# Varying a nanobody against a Streptomyces dioxygenase

The target was a 2OG-Fe dioxygenase family protein from Streptomyces, or possibly one domain of it.

Target sequence: MPSAEVWACLPFRVLASAGQDGQATPEGRHRDGVTLVSSLLIGRENVTGGESSVYDMAGAPVLTTTLSEPGSLLLGDDRHTLHEVSPIRPLDPAQGTRRDVLVTTLLPR

Starting nanobody, numbered sequentially rather than by an antibody scheme: QVQLQESGGGLVQAGGSLRLSCAASGSAVSRYVTTWYRQAPGKQREWVATMDENGRIAYASSVEGRFTLSRDNAKNTVYLQMNSLKPEDTAVYYCNLEYYYDSYWGQGTQVTVSS

This is the structural model for those sequences.
Amino acid sequence: MPSAEVWACLPFRVLASAGQDGQATPEGRHRDGVTLVSSLLIGRENVTGGESSVYDMAGAPVLTTTLSEPGSLLLGDDRHTLHEVSPIRPLDPAQGTRRDVLVTTLLPR
Amino acid sequence: QVQLQESGGGLVQAGGSLRLSCAASGSAVSRYVTTWYRQAPGKQREWVATMDENGRIAYASSVEGRFTLSRDNAKNTVYLQMNSLKPEDTAVYYCNLEYYYDSYWGQGTQVTVSS
């Protein structure tokens, strides 16, 4: 184990349905308070939205992208950027919606 | 400001075809999730079809195989091609664009299918 590092790896599942948005970042634009943050898309089913937006500390857009293929990875410098994810909504409102992401955070020394 | 103009509705005999247009100004239509709804008098608004920003499409079962969504980014317009029209398709058709918490609607275009 790296004795000077703090890291976590957590799966997040966001669900949505017609009229009930899924919110991966309910706090909106934020930082996690670590050094590095990564988001690995595990999968998504019947999803619109879920666009990742990354901003510099002055609020200027740095990157906007939607993780769409399983295995896609977004790695962020959490000390110098802010990020958010747009609402998750169904493509077909008669069916359920899910987005699964593995989030890893790291505070290396 | 995003503005929408729906067009292409009209009166058509059963079995006929119409192409509805949803023309956007003020922002690129491809940025938005586009949804068509319809509402017949005295009924609740019914979902018809959705195209996401990546071009993935879903249709209501009542129209699948007969209706086709497409997008022309150069004209900033989404189209709903409606074939094999039935009297049950008679309604006001509405186009909706959504991005984040922004939602924009047109005024609707009437489609009337006579038997």

All structures and binding outcomes here were predicted, not measured.

## 1. G55A + R56K

In the nanobody's CDR2, Gly55 made no steady contact, while Arg56 sat near a like charge, the target's Arg44. Predicted affinity improved after G55A + R56K, and this variant became the baseline.

Ala55 also made no steady contact, but Lys56 rested against the target's Leu91. Moving the positive charge away from Arg44 may have eased repulsion, though neither change was tested alone.

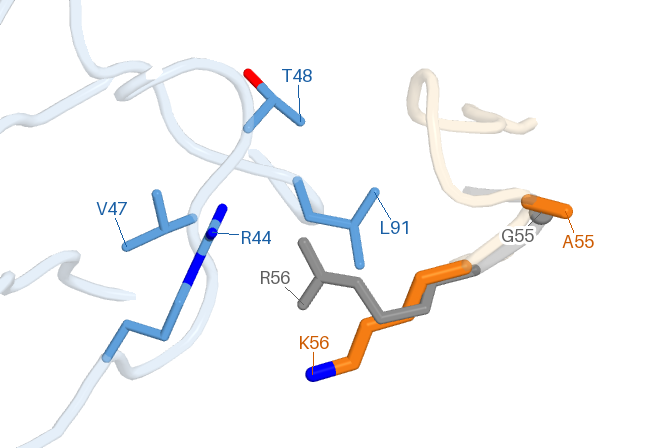
R56K and G55A with target Arg44, Val47, Thr48 and Leu91; old side chains are gray, new ones orange and target residues blue. Here and below, any dashes link polar atoms that lie close in one sampled model; a bond that most other predictions lack is treated as absent in the text.

## 2. V33F + A55G

Val33 in CDR1 packed against the target's Thr48, and Ala55 had no steady partner. In the prediction, V33F + A55G seemed to hurt binding badly, so the baseline stayed.

No reliable pose emerged. Because the starting design had accommodated Gly55, crowding by the phenylalanine ring was the likelier cause.

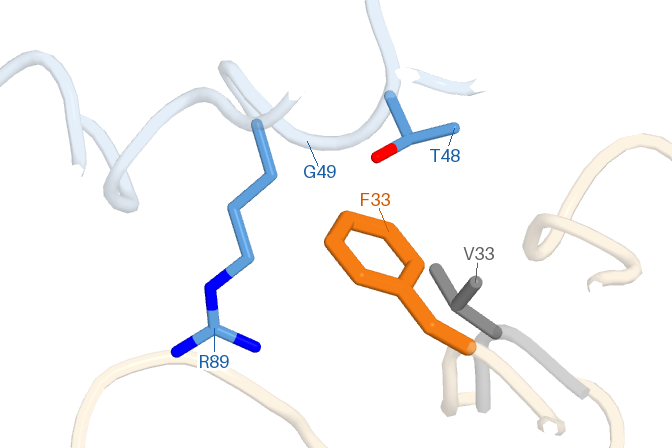
V33F with target Thr48, Gly49 and Arg89.

## 3. D52S

Asp52 in CDR2 also lay against the target's Thr48. Incorporating D52S was predicted to boost affinity, and the change was carried forward.

Ser52 kept that contact, while Lys56 slipped to merely grazing the target's Leu91. A small, neutral side chain probably cost less to bury beside threonine than a carboxylate, which must shed tightly held water.

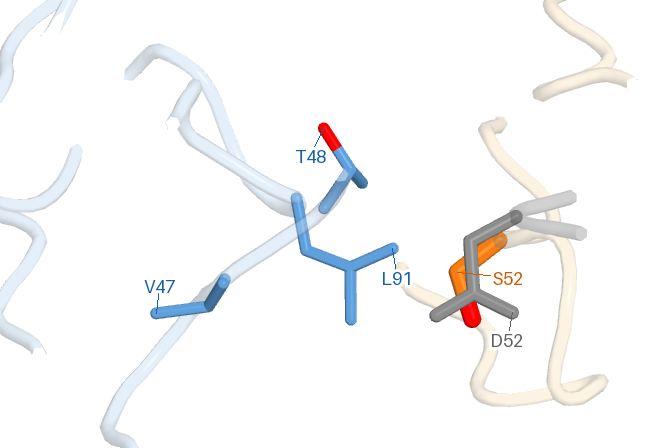
D52S with target Val47, Thr48 and Leu91.

## 4. V33R + K56R

Val33 rested on the target's Thr48, and Lys56 only brushed its Leu91. The V33R + K56R variant was modelled as a far weaker binder than the baseline and was dropped.

Its placement on the target was uncertain. Arg56 had been tolerated at the start, so suspicion fell mainly on another large side chain at position 33.

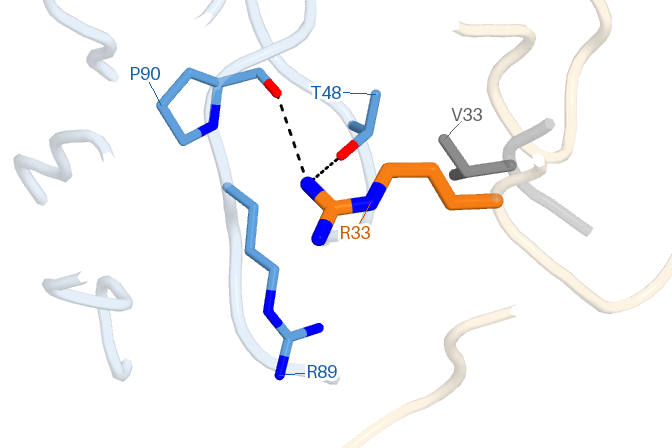
V33R with target Thr48, Arg89 and Pro90.

## 5. T50D

Thr50 in CDR2 packed against the target's Leu91. Due to T50D, the predicted interaction was severely undermined, and threonine was retained.

The model could not settle on a binding arrangement. Aspartate would have pressed a charge against a hydrophobic side chain, a plausible reason for the loss.

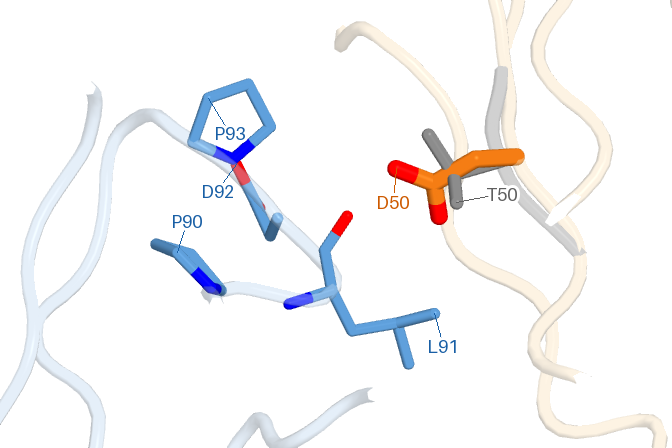
T50D, laid onto the baseline's pose, with target Pro90, Leu91, Asp92 and Pro93.

## 6. S52Y + E53K

In CDR2, Ser52 touched the target's Thr48, and Glu53 hydrogen-bonded to the backbone of its Gly49. Computed affinity fell sharply after S52Y + E53K, leaving the baseline in place.

No trustworthy complex was obtained. Tyrosine may have been too bulky, and lysine could not accept a hydrogen bond as glutamate can. Either could have been responsible.

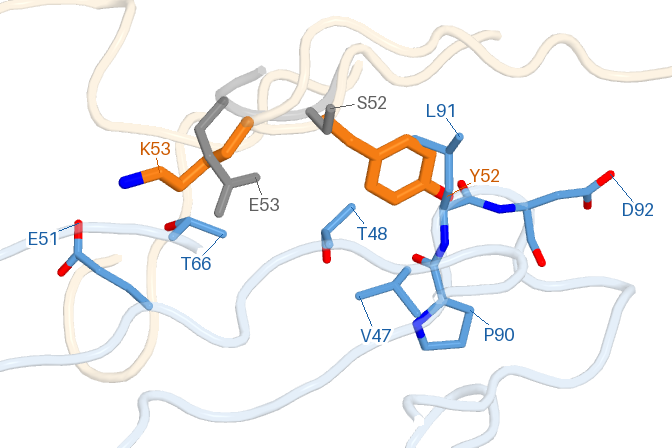
S52Y and E53K, laid onto the baseline's pose, with target residues including Val47, Thr48, Glu51 and Leu91.

## 7. T50I

This variant replaced Thr50, which lay against the target's Leu91, with a hydrophobic residue. T50I seemed very damaging to predicted binding and was set aside.

The pose was unresolved, although isoleucine might seem a natural partner for leucine. Together with T50D, this suggested that the site needed threonine's compact shape, its neutral hydroxyl, or both.

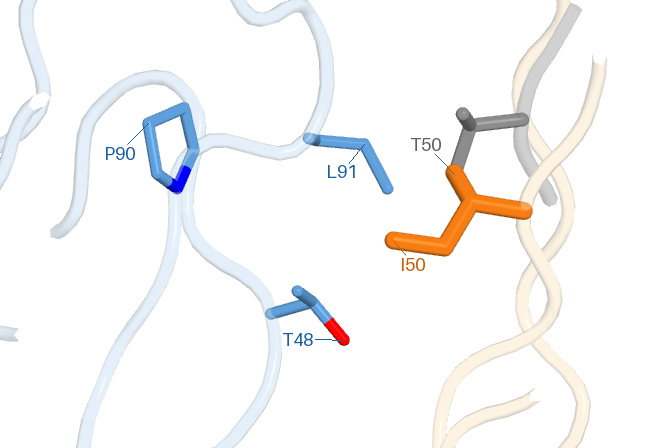
T50I with target Thr48, Pro90 and Leu91.

## 8. T50I + Y101I

Thr50 contacted the target's Leu91, while Tyr101 in CDR3 hydrogen-bonded to its Gln23 and packed against its Pro87. Incorporating T50I + Y101I was expected to reduce affinity greatly, so neither change was kept.

Again there was no dependable pose. Since T50I alone had done as much, the variant revealed little about position 101.

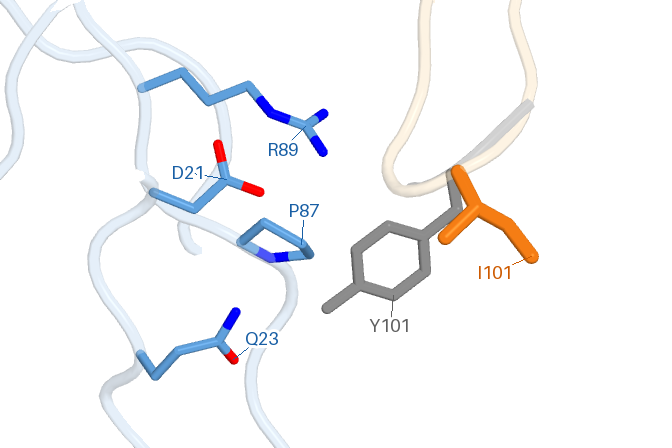
Y101I, laid onto the baseline's pose, with target Asp21, Gln23, Pro87 and Arg89.

## 9. V33A + N54L

Val33 packed on the target's Thr48, and Asn54 in CDR2 only skimmed its Arg44 and Ser68. The V33A + N54L variant was predicted to bind more strongly than the baseline and replaced it.

Ala33 still reached Thr48, and Leu54 settled against the target's Thr66 and Ser68. The nanobody's Thr50 also gained a hydrogen bond to the backbone of Leu91. Alanine may have allowed a closer fit while leucine covered more surface, but their contributions could not be separated.

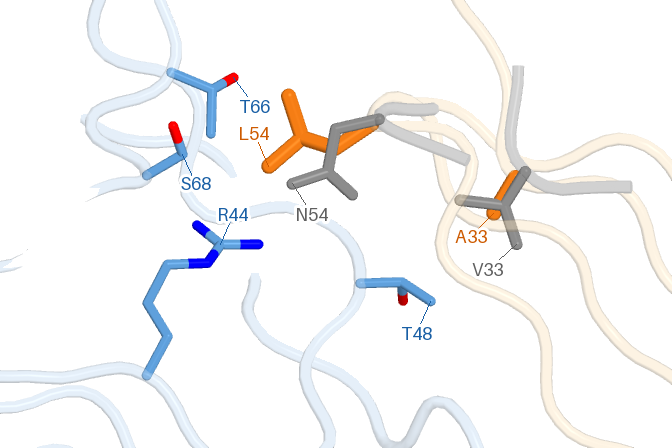
N54L and V33A with target Arg44, Thr48, Thr66 and Ser68.

## 10. Y59F

Tyr59 in CDR2 had no lasting contact with the target. Y59F left the modelled binding essentially undisturbed and was not adopted.

Phe59 also stayed clear, so the missing hydroxyl probably mattered little. Glu98 in CDR3 regained a salt bridge to the target's Arg89, seen in the starting design, without evident benefit.

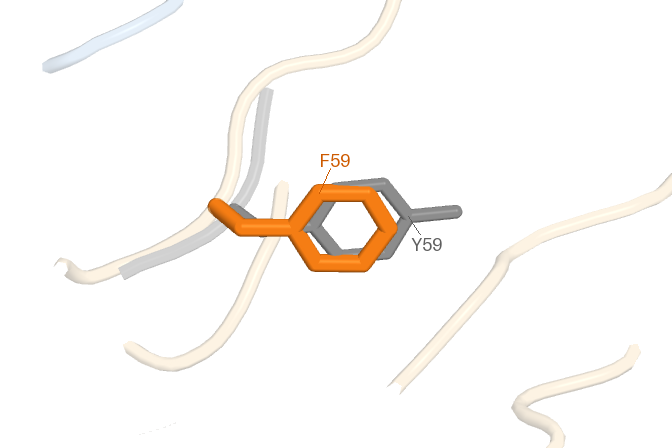
Y59F, with no target residue close enough to be drawn.

## 11. E53T

Glu53 formed a hydrogen bond with the backbone of the target's Gly49. Predicted affinity was greatly reduced after E53T, and the baseline stood.

The nanobody could no longer be placed with confidence. This single change showed that position 53 mattered, probably because threonine was too short to make glutamate's bond.

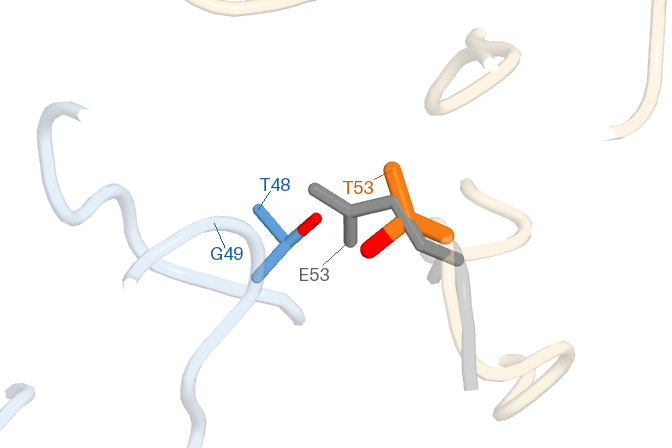
E53T with target Thr48 and Gly49.

## 12. E53K + L54I

Glu53 bonded to the target's Gly49 backbone, and Leu54 lay across its Thr66 and Ser68. E53K + L54I appeared to hurt computed binding severely and was discarded.

No convincing pose remained. Losing glutamate could have sufficed, as it had with E53T, so the effect of Ile54 was unknown.

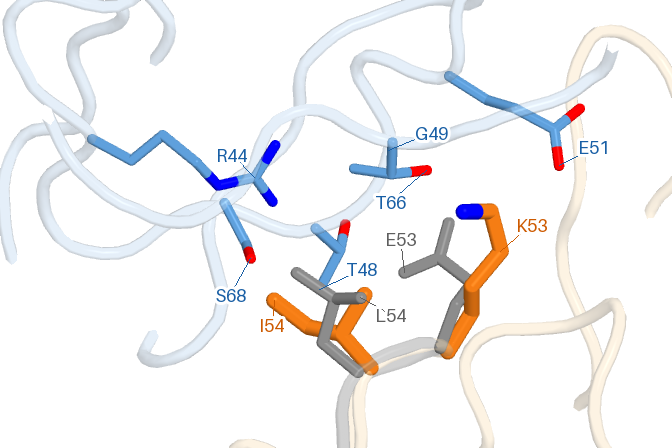
E53K and L54I, laid onto the baseline's pose, with target residues including Gly49, Glu51, Thr66 and Ser68.

## 13. Y99F + Y101F

In CDR3, Tyr99 packed against and hydrogen-bonded to the target's Glu51. Tyr101 bonded to its Gln23 and rested on its Pro87. Incorporating Y99F + Y101F was predicted to reduce affinity, and both tyrosines stayed.

The phenylalanine rings preserved the packing but lost the hydrogen bonds. A new bond from the nanobody's Tyr100 to the target's Glu84 apparently did not compensate. At least one of the removed hydroxyls therefore seemed useful.

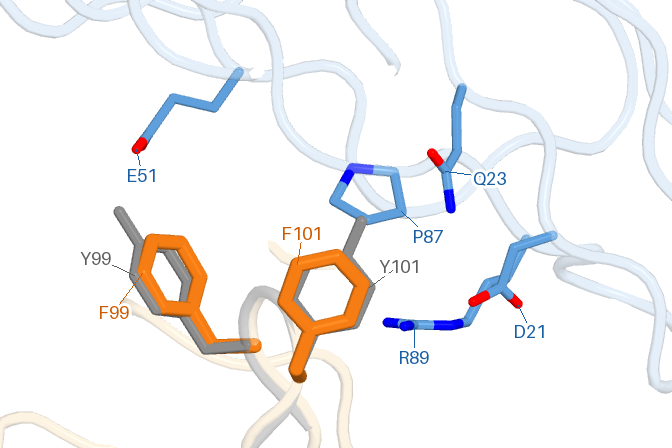
Y101F and Y99F with target Asp21, Gln23, Glu51, Pro87 and Arg89.

## 14. T34V + Y59F

Neither Thr34 in CDR1 nor Tyr59 in CDR2 touched the target steadily. The T34V + Y59F variant was about equal to the baseline in predicted binding and was not carried forward.

Both replacements stayed out of contact, which probably explained why losing their hydroxyls had so little effect.

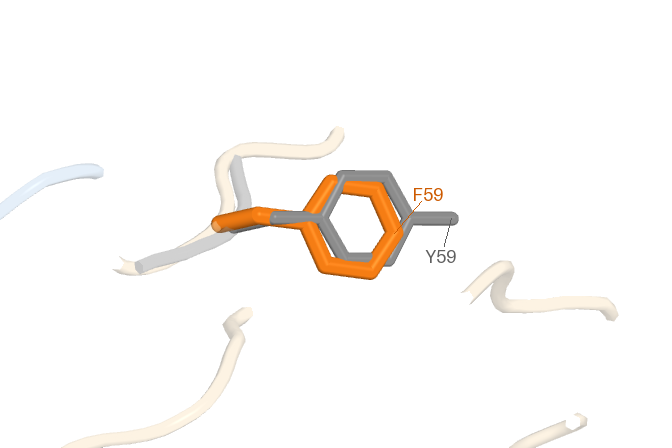
Y59F, with no target residue near enough to appear.

## 15. L54R + K56R

Leu54 packed against the target's Thr66 and Ser68, while Lys56 grazed its Leu91. L54R + K56R undermined the predicted interaction, so the baseline was kept.

Arg54 maintained the packing and added a hydrogen bond to Ser68, and Arg56 still only brushed Leu91. However, the nanobody's Thr50 lost its bond to the Leu91 backbone. That loss, or arginines in the vicinity of the target's Arg44, may have outweighed the new bond.

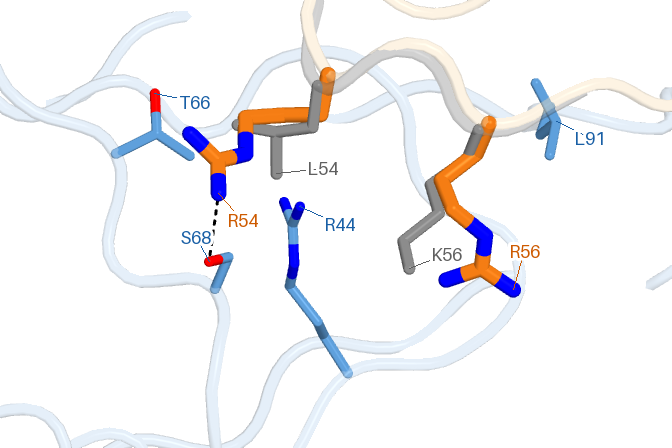
L54R and K56R with target Arg44, Thr66, Ser68 and Leu91.

## 16. T50Y + Y100D

Thr50 packed against the target's Leu91 and bonded to its backbone. Tyr100 in CDR3 covered the target's Glu84, Ser86 and Pro87, and its own backbone bonded to the target's Arg89. Modelled affinity dropped steeply after T50Y + Y100D, and the variant was rejected.

No credible pose was found. Tyrosine was probably too large for position 50, while Asp100 would have removed a broad ring and put negative charge near Glu84. The blame could not be divided.

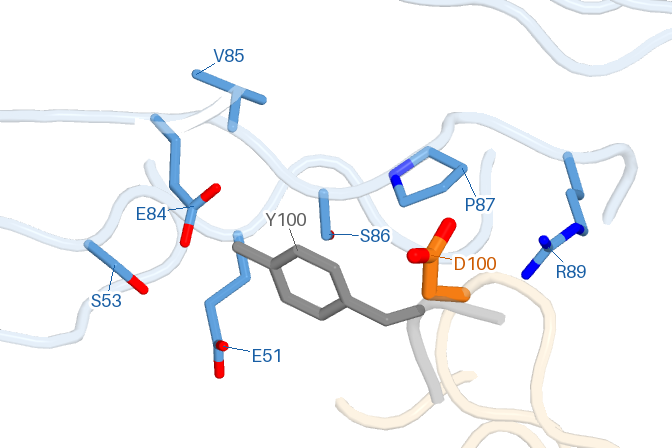
Y100D, laid onto the baseline's pose, with target residues including Glu84, Ser86, Pro87 and Arg89.

## What the target wants from a binder

The best design came from variant 9 and carried V33A + D52S + N54L + G55A + R56K. It was predicted to bind far better than the starting nanobody, with a confidently modelled interface.

Final sequence: QVQLQESGGGLVQAGGSLRLSCAASGSAVSRYATTWYRQAPGKQREWVATMSELAKIAYASSVEGRFTLSRDNAKNTVYLQMNSLKPEDTAVYYCNLEYYYDSYWGQGTQVTVSS

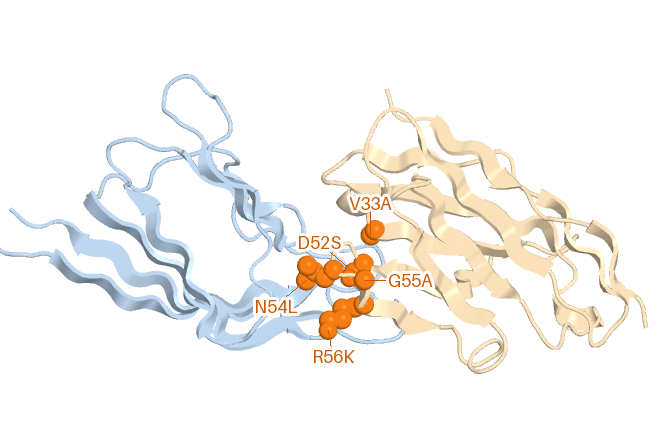
The final complex, with the target pale blue, the binder pale orange and the side chains that differ from the start as orange spheres.

The predictions favored small, neutral side chains against the target's Thr48, here Ala33 and Ser52. Next to these, they favored Glu53 bonding to the target's Gly49 backbone and Leu54 covering its Thr66 and Ser68. At the target's Leu91 they favored Thr50, which combined packing with a backbone hydrogen bond. The nanobody's Trp47 and Ala58 also packed along the target's Leu91 to Pro93 loop, but were never varied.

In CDR3, the predictions favored keeping the tyrosines: Tyr99 at the target's Glu51, Tyr100 over its Glu84, Ser86 and Pro87, and Tyr101 at its Gln23 and Pro87. None was tested alone.

The clearest things to avoid were replacing Thr50 or Glu53. Paired changes also argued against bulk at positions 33 and 52, arginines at 54 and 56, and removing the hydroxyls at 99 and 101 together. Conservative changes at 34 and 59, outside the interface, made little predicted difference.